Side-chain replacements in a nanobody against a TfoX/Sxy family protein

The target was a TfoX/Sxy family protein, or possibly one domain of it, from a Rhodobiaceae bacterium. The site centred on a group of strands that presented methionine, leucine and aromatic side chains alongside positively charged arginine and lysine.

Target sequence: MSEGFQAYLEDLFAGVPGISFRRMFGGTGIFRDGVMIALVVSDVLYLKADDETAPRFEAEGKGPFFYSRKGKQVSLSYYEAPEALFEDTDTFRAWIDTATGVALAGQKDKRRKL

Starting nanobody sequence: QVQLQESGGGLVQAGGSLRLSCAASGSISEDDIMGWYRQAPGKQRELVAHSFLEVMTEYADSVKGRFTISRDNAKNTVYLQMNSLKPEDTAVYYCNANVNIGGGRYYDYWGQGTQVTVSS

In silico complex, binder last:
Amino acid sequence: MSEGFQAYLEDLFAGVPGISFRRMFGGTGIFRDGVMIALVVSDVLYLKADDETAPRFEAEGKGPFFYSRKGKQVSLSYYEAPEALFEDTDTFRAWIDTATGVALAGQKDKRRKL
Amino acid sequence: QVQLQESGGGLVQAGGSLRLSCAASGSISEDDIMGWYRQAPGKQRELVAHSFLEVMTEYADSVKGRFTISRDNAKNTVYLQMNSLKPEDTAVYYCNANVNIGGGRYYDYWGQGTQVTVSS
């Protein structure tokens, strides 16, 4: 992630409590209270999504992050943030809270081992 | 707490292949880093490969193109496919998990290791 984009995102997230960034090889994870809610790759912000919220991203022309594994295209459950998210604070917060809810629900829905 | 158990080591001829597995018990998130390190006798432990999510990987230069890390988050398992093995790959291979423990802090968990021996 470029220094300029990192500074921009840090400002954008400043009003959200509990946010931390973890730079990793190939990308940056954005965590809220220890739960990953967003991913940054090549200066593109992706938000945690599920089957219920993915249509909202698709309505804005946005899709999931794809990568190649053994010659196959595979997707993560992270969708590119719509441009509208960057245009005002209330819209930004609504999308972040949606991603937070998805991330928390995913932890509660994990199958227990028997 | 996290416990890691390696398997799949053994003796193999140069040019051969092995696949190591590491099963994690306890809570491992897809956003935790998992990987493989190795230690040869008289050498320091070195990174072989690690993975963040299934897509973000890093390899030691000495193994690039020959080794492939993968993970199955549903099974809490990470794998190391080792192809075109060389005698220089002989070492104890350790599974590692670098886990978010809250408060911006991370903790390294280690397996007990599995021996890989490559004969010429």
């Amino acid at each position: 992630m470029s220094e300029g984009f990192q500074a921009y995102l840090e400002d954008l997230f400043a009003g959200v409590p509990g946010i931390s960034f973890r730079r990793m090889f190939g990308g940056t994870g954005i965590f809220r209270d220890g739960v990953m809610i967003a991913l940054v790759v090549s200066d593109v912000l992706y938000l945690k999504a599920d089957d219920e919220t993915a249509p909202r991203f698709e309505a804005e022309g946005k899709g999931p992050f794809f990568y190649s594994r053994k010659g196959k295209q595979v997707s993560l459950s992270y969708y590119e943030a719509p441009e509208a998210l960057f245009e005002d604070t209330d819209t930004f917060r609504a999308w972040i809270d949606t991603a937070t809810g998805v991330a928390l629900a995913g932890q509660k829905d994990k199958r227990r081992k028997l | 707490q996290v416990q890691l158990q390696e398997s799949g080591g053994g003796l193999v001829q140069a040019g051969g292949s092995l696949r190591l597995s590491c099963a994690a018990s306890g809570s491992i998130s897809e956003d935790d880093i998992m990987g493989w390190y190795r230690q040869a006798p008289g050498k320091q432990r070195e990174l072989v490969a690690h993975s963040f999510l299934e897509v973000m990987t890093e390899y030691a230069d000495s193994v690039k193109g020959r080794f492939t890390i993968s993970r199955d988050n549903a099974k809490n398992t990470v794998y190391l496919q080792m192809n075109s093995l060389k005698p220089e790959d002989t070492a104890v291979y350790y599974c590692n998990a670098n886990v978010n423990i809250g408060g911006g802090r991370y903790y390294d968990y280690w397996g007990q290791g599995t021996q890989v021996t490559v004969s010429s």

All structures and effects on binding were computed, and none was measured. Residues were numbered sequentially along each chain, without an antibody numbering scheme.

In the starting model, the nanobody's CDR2 loop supplied most of the hydrophobic contact, with Phe52, Leu53, Val55 and Met56 lying against a target surface that included Phe25, Met36, Leu39 and Phe65. The binder's Glu30 and Glu54 formed salt bridges with target Lys48 and Arg69, respectively, while CDR3 met target Arg22. Each mutant was made from, and compared with, the best design so far, called the parent.

Mutant 1 combined S51L, L53I, E54Y and Y106E. In the parent, Ser51 grazed target Phe25, Leu53 lay against target Leu39 and Leu76, Glu54 bonded to target Tyr67 and Arg69, and Tyr106 rested on target Arg22. The mutant was predicted to bind worse and was set aside. It could not be placed reliably on the target, so its contacts were unknown. Losing the Glu54 salt bridge may have contributed, but no single replacement could be blamed.

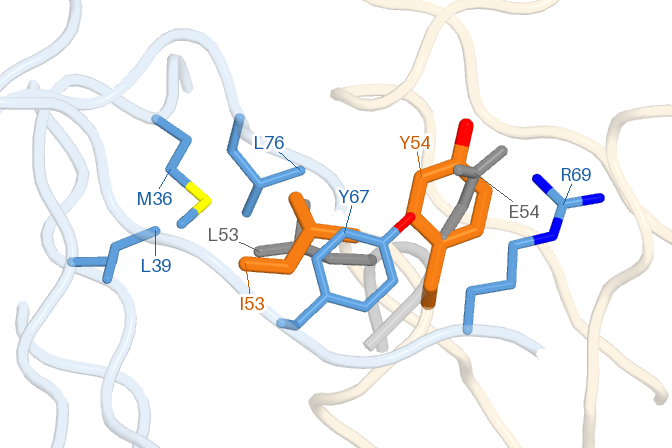
L53I and E54Y, with old side chains in gray, new ones in orange, and target residues including Leu39, Tyr67, Arg69 and Leu76 in blue. In every panel, a dashed line is a polar contact in that particular model; some don't hold up in repeat predictions, and the text doesn't count them.

Mutant 2 carried D31I, F52W, N98T and Y106L. Asp31 had touched target Met36, Phe52 had sat among target Met24, Phe25 and Met36, and both Asn98 and Tyr106 had met target Arg22. The predicted effect was negative, and the parent stayed. No dependable binding geometry emerged. Tryptophan may have been too bulky, or the shorter threonine may have missed the hydrogen bond that Asn98 had made.

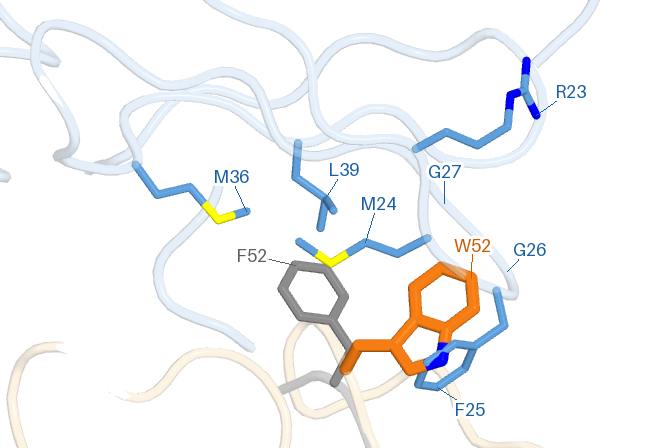
F52W laid onto the parent's pose, near target Met24, Phe25 and Met36.

Mutant 3 paired V55F in CDR2 with G104N in CDR3. Val55 had leaned on target Phe65 and Tyr67, whereas Gly104 had no lasting contact. The pair was predicted to be harmless but no real gain, so it was not kept. Phe55 additionally reached target Leu39, Val41 and Leu76, and Asn104 brushed target Asp33 and Gly34. However, the nanobody shifted, losing the Glu30 salt bridge and some packing against target Phe25, so gains and losses may have cancelled.

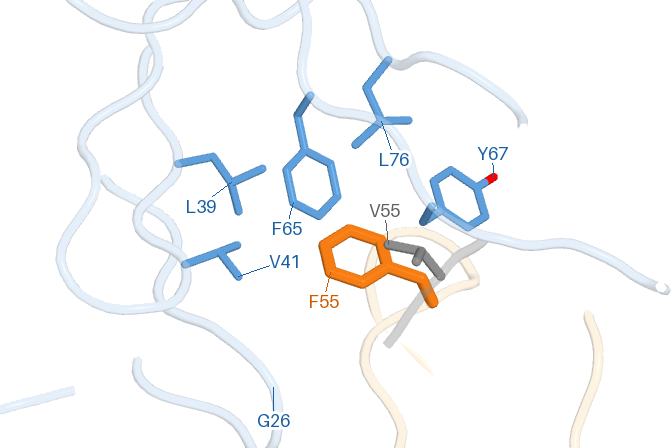
V55F among target Leu39, Val41, Phe65, Tyr67 and Leu76.

Mutant 4 introduced D31M in CDR1 and N100Y in CDR3. Asp31 had rested against target Met36, and Asn100 had only skimmed target Phe31 and Gly34. This mutant came out behind in the prediction and was dropped. Its placement was uncertain, leaving only the inference that one or both larger side chains fitted poorly, despite their hydrophobic neighbours on the target.

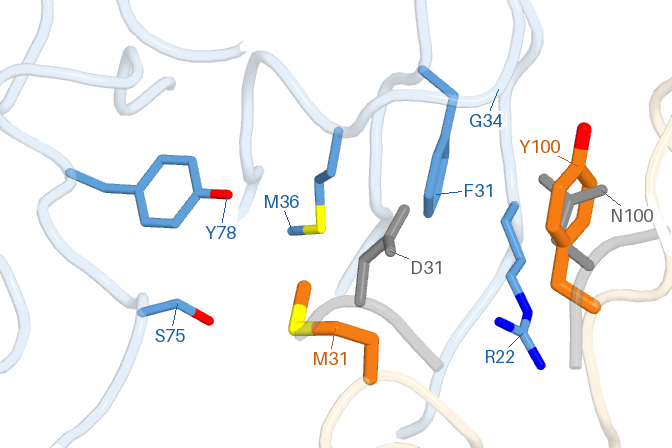
D31M and N100Y with target Phe31, Gly34, Met36 and Tyr78.

Mutant 5 joined F52R in CDR2 to I101Y, G102Q and G104N in CDR3. Phe52 had packed against target Met24, Phe25 and Met36, while none of these CDR3 residues had held a steady contact. The mutant was predicted to bind far better and became the parent. The nanobody shifted, and Arg52 lay against target Phe31, despite the like charge of target Arg22 nearby. Tyr101 reached Lys110, Arg111 and Leu114 at the target's helical C-terminal end, Gln102 also met target Arg111, and Asn104 grazed target Asp33 and Gly34. In CDR1, Asp31 gained a salt bridge to target Lys48 and Glu30 hydrogen-bonded to target Ser77, although Ile33 and His50 left target Phe25. Engaging the helix while reseating CDR1 probably explained the gain, but the credit belonged to the set.

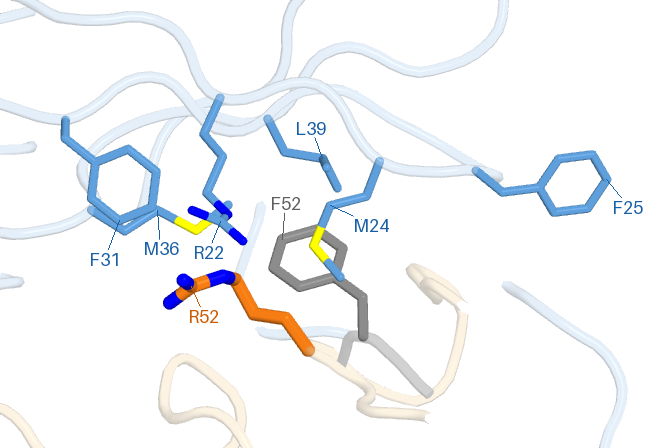
F52R with target Arg22, Met24, Phe25, Phe31 and Met36.

Mutant 6 had the single replacement R52K, at the arginine that lay on target Phe31 near target Arg22. It was predicted to be very harmful, and arginine was retained. No trustworthy pose was found. Since lysine preserved the charge, the position probably depended on arginine's reach or its flat guanidinium group, which suits packing against an aromatic ring.

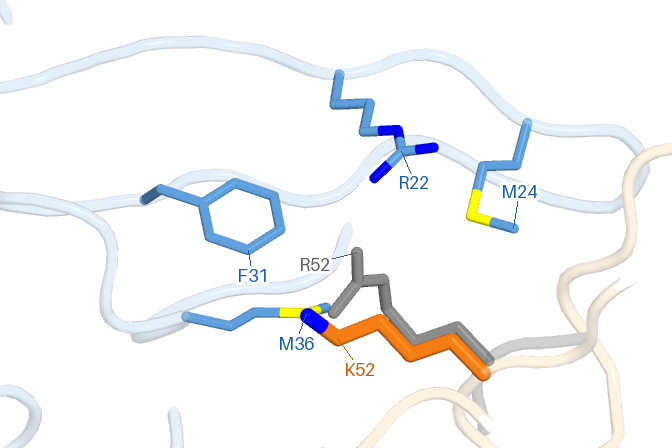
R52K beside target Arg22, Met24, Phe31 and Met36.

Mutant 7 comprised D31E, D32S, V55A and Y101S. Asp31 had bonded to target Lys48 and Tyr78, and Asp32 had formed a salt bridge with target Lys110. Val55 had touched target Phe65 and Tyr67, and Tyr101 the target's C-terminal end. The mutant came out far behind in the prediction and was discarded. It had no reliable placement, but removing a charge and trimming packing side chains plausibly weakened several parts of the interface together.

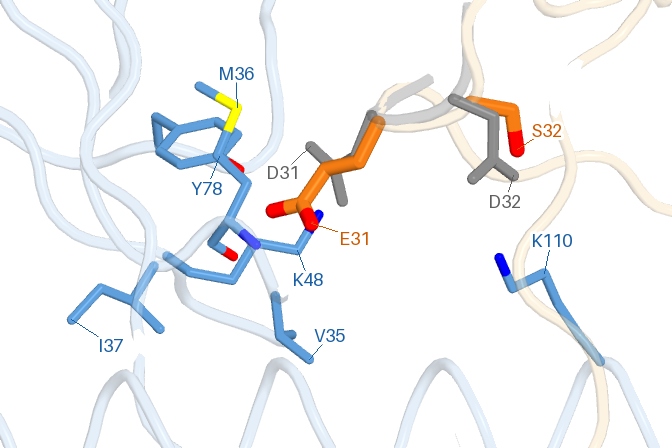
D31E and D32S overlaid on the parent's pose, with target Lys48, Tyr78 and Lys110.

Mutant 8 carried only S27Y, at a CDR1 serine that touched target Lys110. The replacement was predicted to be helpful and was carried forward. Tyr27 kept that contact and extended to target Lys113, probably because a broad ring could cover the hydrocarbon stems of the lysines. CDR3 also gained hydrogen bonds to target Gln107 and Arg111, while Asn100 lost its bond to target Gly34.

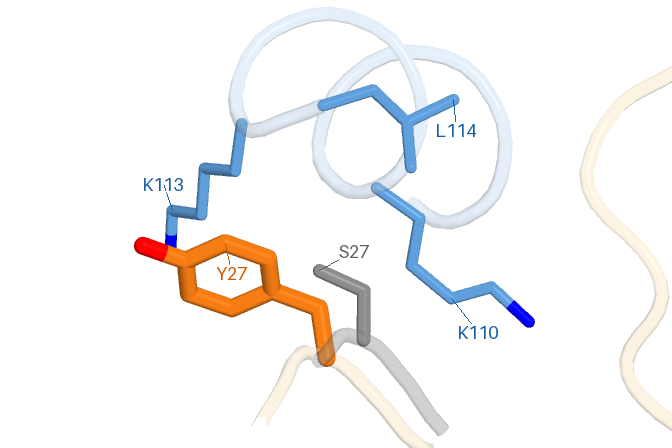
S27Y next to target Lys110, Lys113 and Leu114.

Mutant 9 introduced G103Q in CDR3, where the glycine backbone had hydrogen-bonded to target Gln107. Predicted binding was essentially unchanged, and the parent stayed. Gln103 lay against target Asp33, Val35 and Leu104, and Asn104 gained bonds to target Asp33 and Gly34, but framework residues Arg71 and Asp72 lost contacts with target Arg69. The local gain may have been offset by that loss.

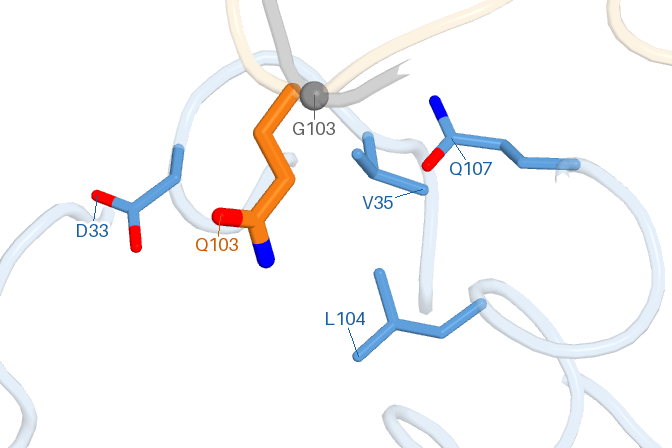
G103Q with target Asp33, Val35, Leu104 and Gln107.

Mutant 10 combined R105T and Y106S in CDR3. Arg105 had no stable partner on the target, and Tyr106 had hydrogen-bonded to the backbone of target Gly34. The mutant came out ahead in the prediction and became the parent. Neither new side chain held a target contact. Elsewhere, Tyr27, Asp31 and Val99 gained packing against target Asp109, Met36 and Lys110, respectively, while some other contacts were lost. The contacts did not clearly explain the result, though smaller residues may have let the loop settle differently.

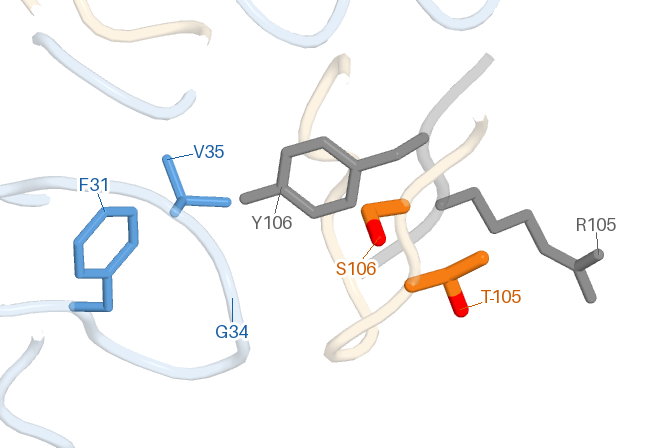
R105T and Y106S with target Phe31, Gly34 and Val35.

Mutant 11 paired E30D with Y107I. Glu30 had hydrogen-bonded to both the backbone and side chain of target Ser77, while the binder's Tyr107 had no persistent contact. The predicted effect was strongly negative, and neither replacement was kept. Asp30 bonded to target Ser77 and Lys48 but lacked the backbone bond, and Arg52 lost its contact with target Phe31. The shorter acid may have pulled the interface out of register, although an indirect effect of Ile107 remained possible.

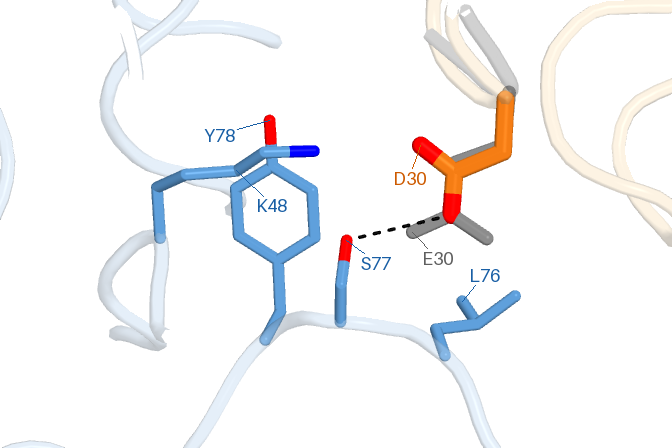
E30D near target Lys48, Leu76, Ser77 and Tyr78.

Mutant 12 carried D32Y and Y101I. Both old residues had met target Lys110, Asp32 through a salt bridge and Tyr101 through packing. The mutant was predicted to bind far worse, so the parent remained. Its position on the target was unresolved, but disturbing both the charge pairing and the aromatic cover of that lysine was a plausible cause.

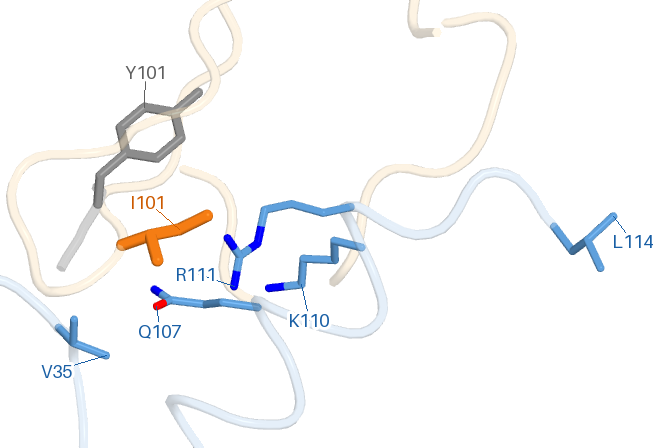
Y101I with target Gln107, Lys110, Arg111 and Leu114.

Mutant 13 brought together Y27I, S29Y, D31I and Q102E. Tyr27 had lain along the target helix, Ser29 had hydrogen-bonded to target Lys110, Asp31 had bonded to target Lys48 and Tyr78, and Gln102 had nestled against target Val35, Leu104 and Gln107. The set was expected to hurt greatly and was dropped. No convincing pose was available to separate the effects, though isoleucine could not have supplied the polar bonds of Asp31.

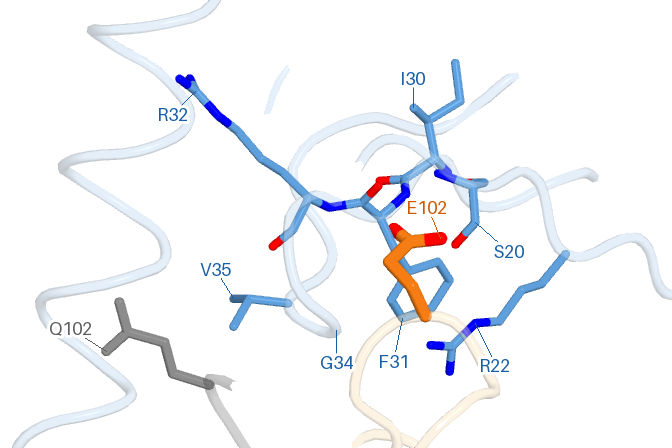
Q102E laid onto the parent's pose, with target Arg22, Phe31, Arg32 and Val35.

Mutant 14 had only S51D, at a CDR2 serine without a steady target contact. It came out far behind in the prediction, and serine stayed. Asp51 merely brushed target Met24. Glu54 regained its bonds to target Tyr67 and Arg69, while framework Asp72 lost its salt bridge to that arginine. These changes hardly explained so large an effect; the new charge may have disturbed the loop's own structure.

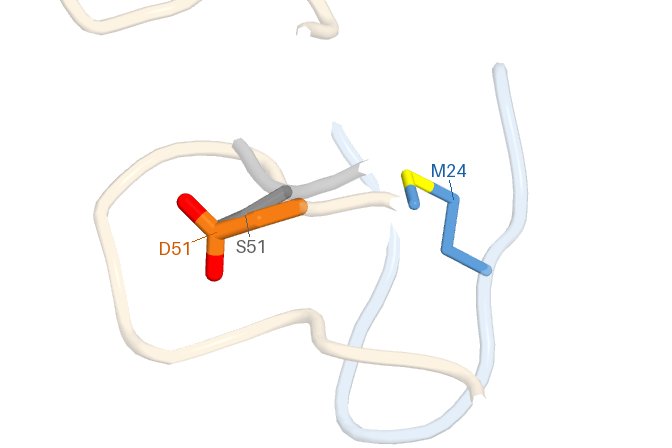
S51D beside target Met24.

Mutant 15 combined V55F with N100F. Val55 had rested on target Phe65 and Tyr67, and Asn100 had hydrogen-bonded to target Arg22 and, through its backbone, to target Gln107 and Lys110. The pair was predicted to be very harmful and was not retained. Phe55 again spread across the hydrophobic patch, but Phe100 kept only the backbone bond to target Lys110, and Glu30, Asp72 and Gln102 lost polar contacts too. Because V55F had been tolerated in mutant 3, N100F was the likelier cause, although that comparison involved a different parent.

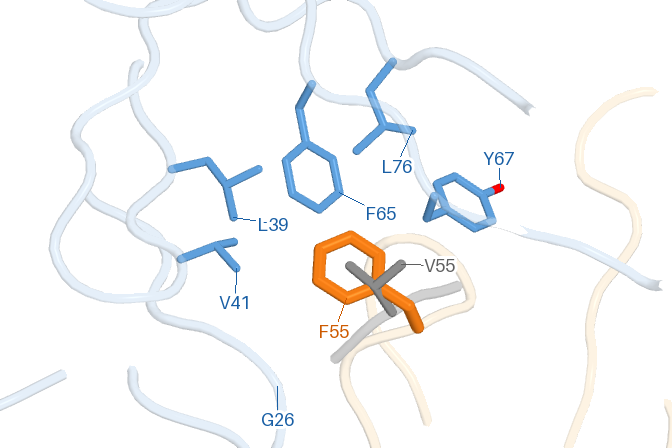
V55F with target Gly26, Leu39, Val41, Phe65, Tyr67 and Leu76.

Mutant 16 comprised D31G, D32N, L53T and Y109S. The aspartates had paired with target Lys48 and Lys110, Leu53 had sat among target Met36, Leu39, Leu76 and Tyr78, and Tyr109 had grazed target Leu114. The mutant was predicted to bind much worse and was set aside. It could not be positioned with confidence, perhaps because it had surrendered both acidic charges along with a central hydrophobic side chain.

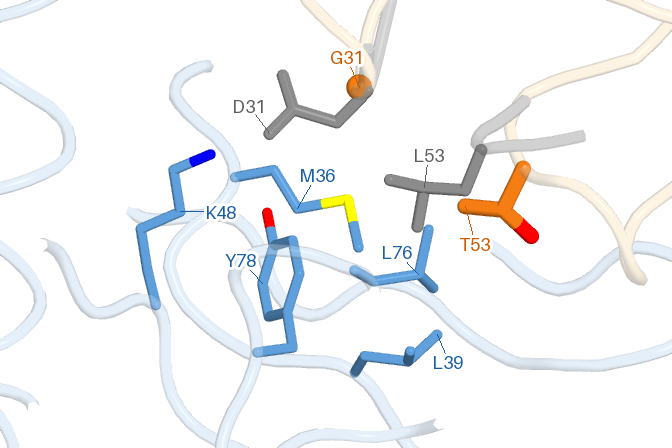
L53T and D31G overlaid on the parent's pose, with target Met36, Leu39, Lys48, Leu76 and Tyr78.

Mutant 17 introduced E58M in CDR2, where glutamate had made only glancing contact with target Met24. The predicted effect was negative, and the parent stood. Methionine touched the same residue just as lightly, so the contacts offered no explanation.

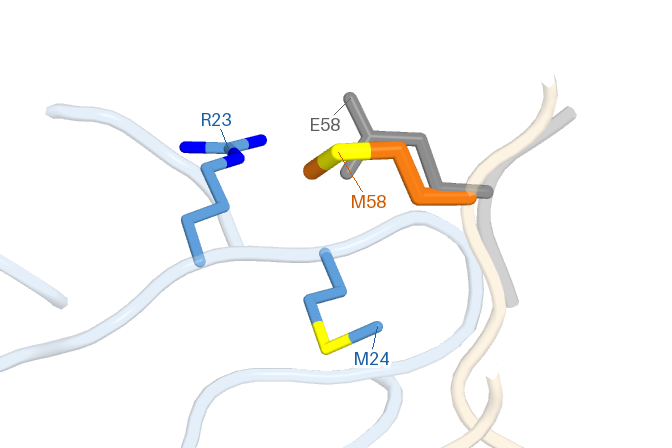
E58M near target Arg23 and Met24.

The best design overall was mutant 10, which carried S27Y, F52R, I101Y, G102Q, G104N, R105T and Y106S. It was predicted to bind far better than the starting nanobody, and its interface was modelled with confidence.

Final nanobody sequence: QVQLQESGGGLVQAGGSLRLSCAASGYISEDDIMGWYRQAPGKQRELVAHSRLEVMTEYADSVKGRFTISRDNAKNTVYLQMNSLKPEDTAVYYCNANVNYQGNTSYDYWGQGTQVTVSS

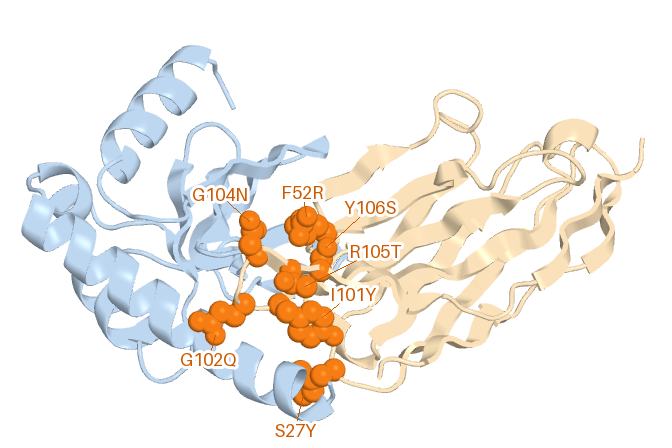
The final complex, with the target in pale blue, the nanobody in pale orange, and side chains that differed from the start as orange spheres.

Taken together, the predictions favored a binder that spanned the target's strands and its C-terminal helix. In CDR1, that meant aspartates at 31 and 32 for target Lys48 and Lys110, a glutamate at 30 for target Ser77, and tyrosine at 27 along the helix. In CDR2, it meant arginine at 52 against target Phe31, with hydrophobic side chains at 53, 55 and 56. In CDR3, the favored design used asparagines at 100 and 104 to hydrogen-bond to target Arg22, and Tyr101 and Gln102 to cover the helix, followed by small polar residues at 105 and 106.

The clearest things to avoid in the binder, each predicted to hurt on its own, were lysine at 52, aspartate at 51 and methionine at 58. Combined replacements also argued, less directly, against removing or resizing the CDR1 acids, taking the ring from 101, or placing an aromatic residue at 100. Extra local packing brought no predicted benefit in the mutants that enlarged 55 or 103, where contacts elsewhere were lost in exchange.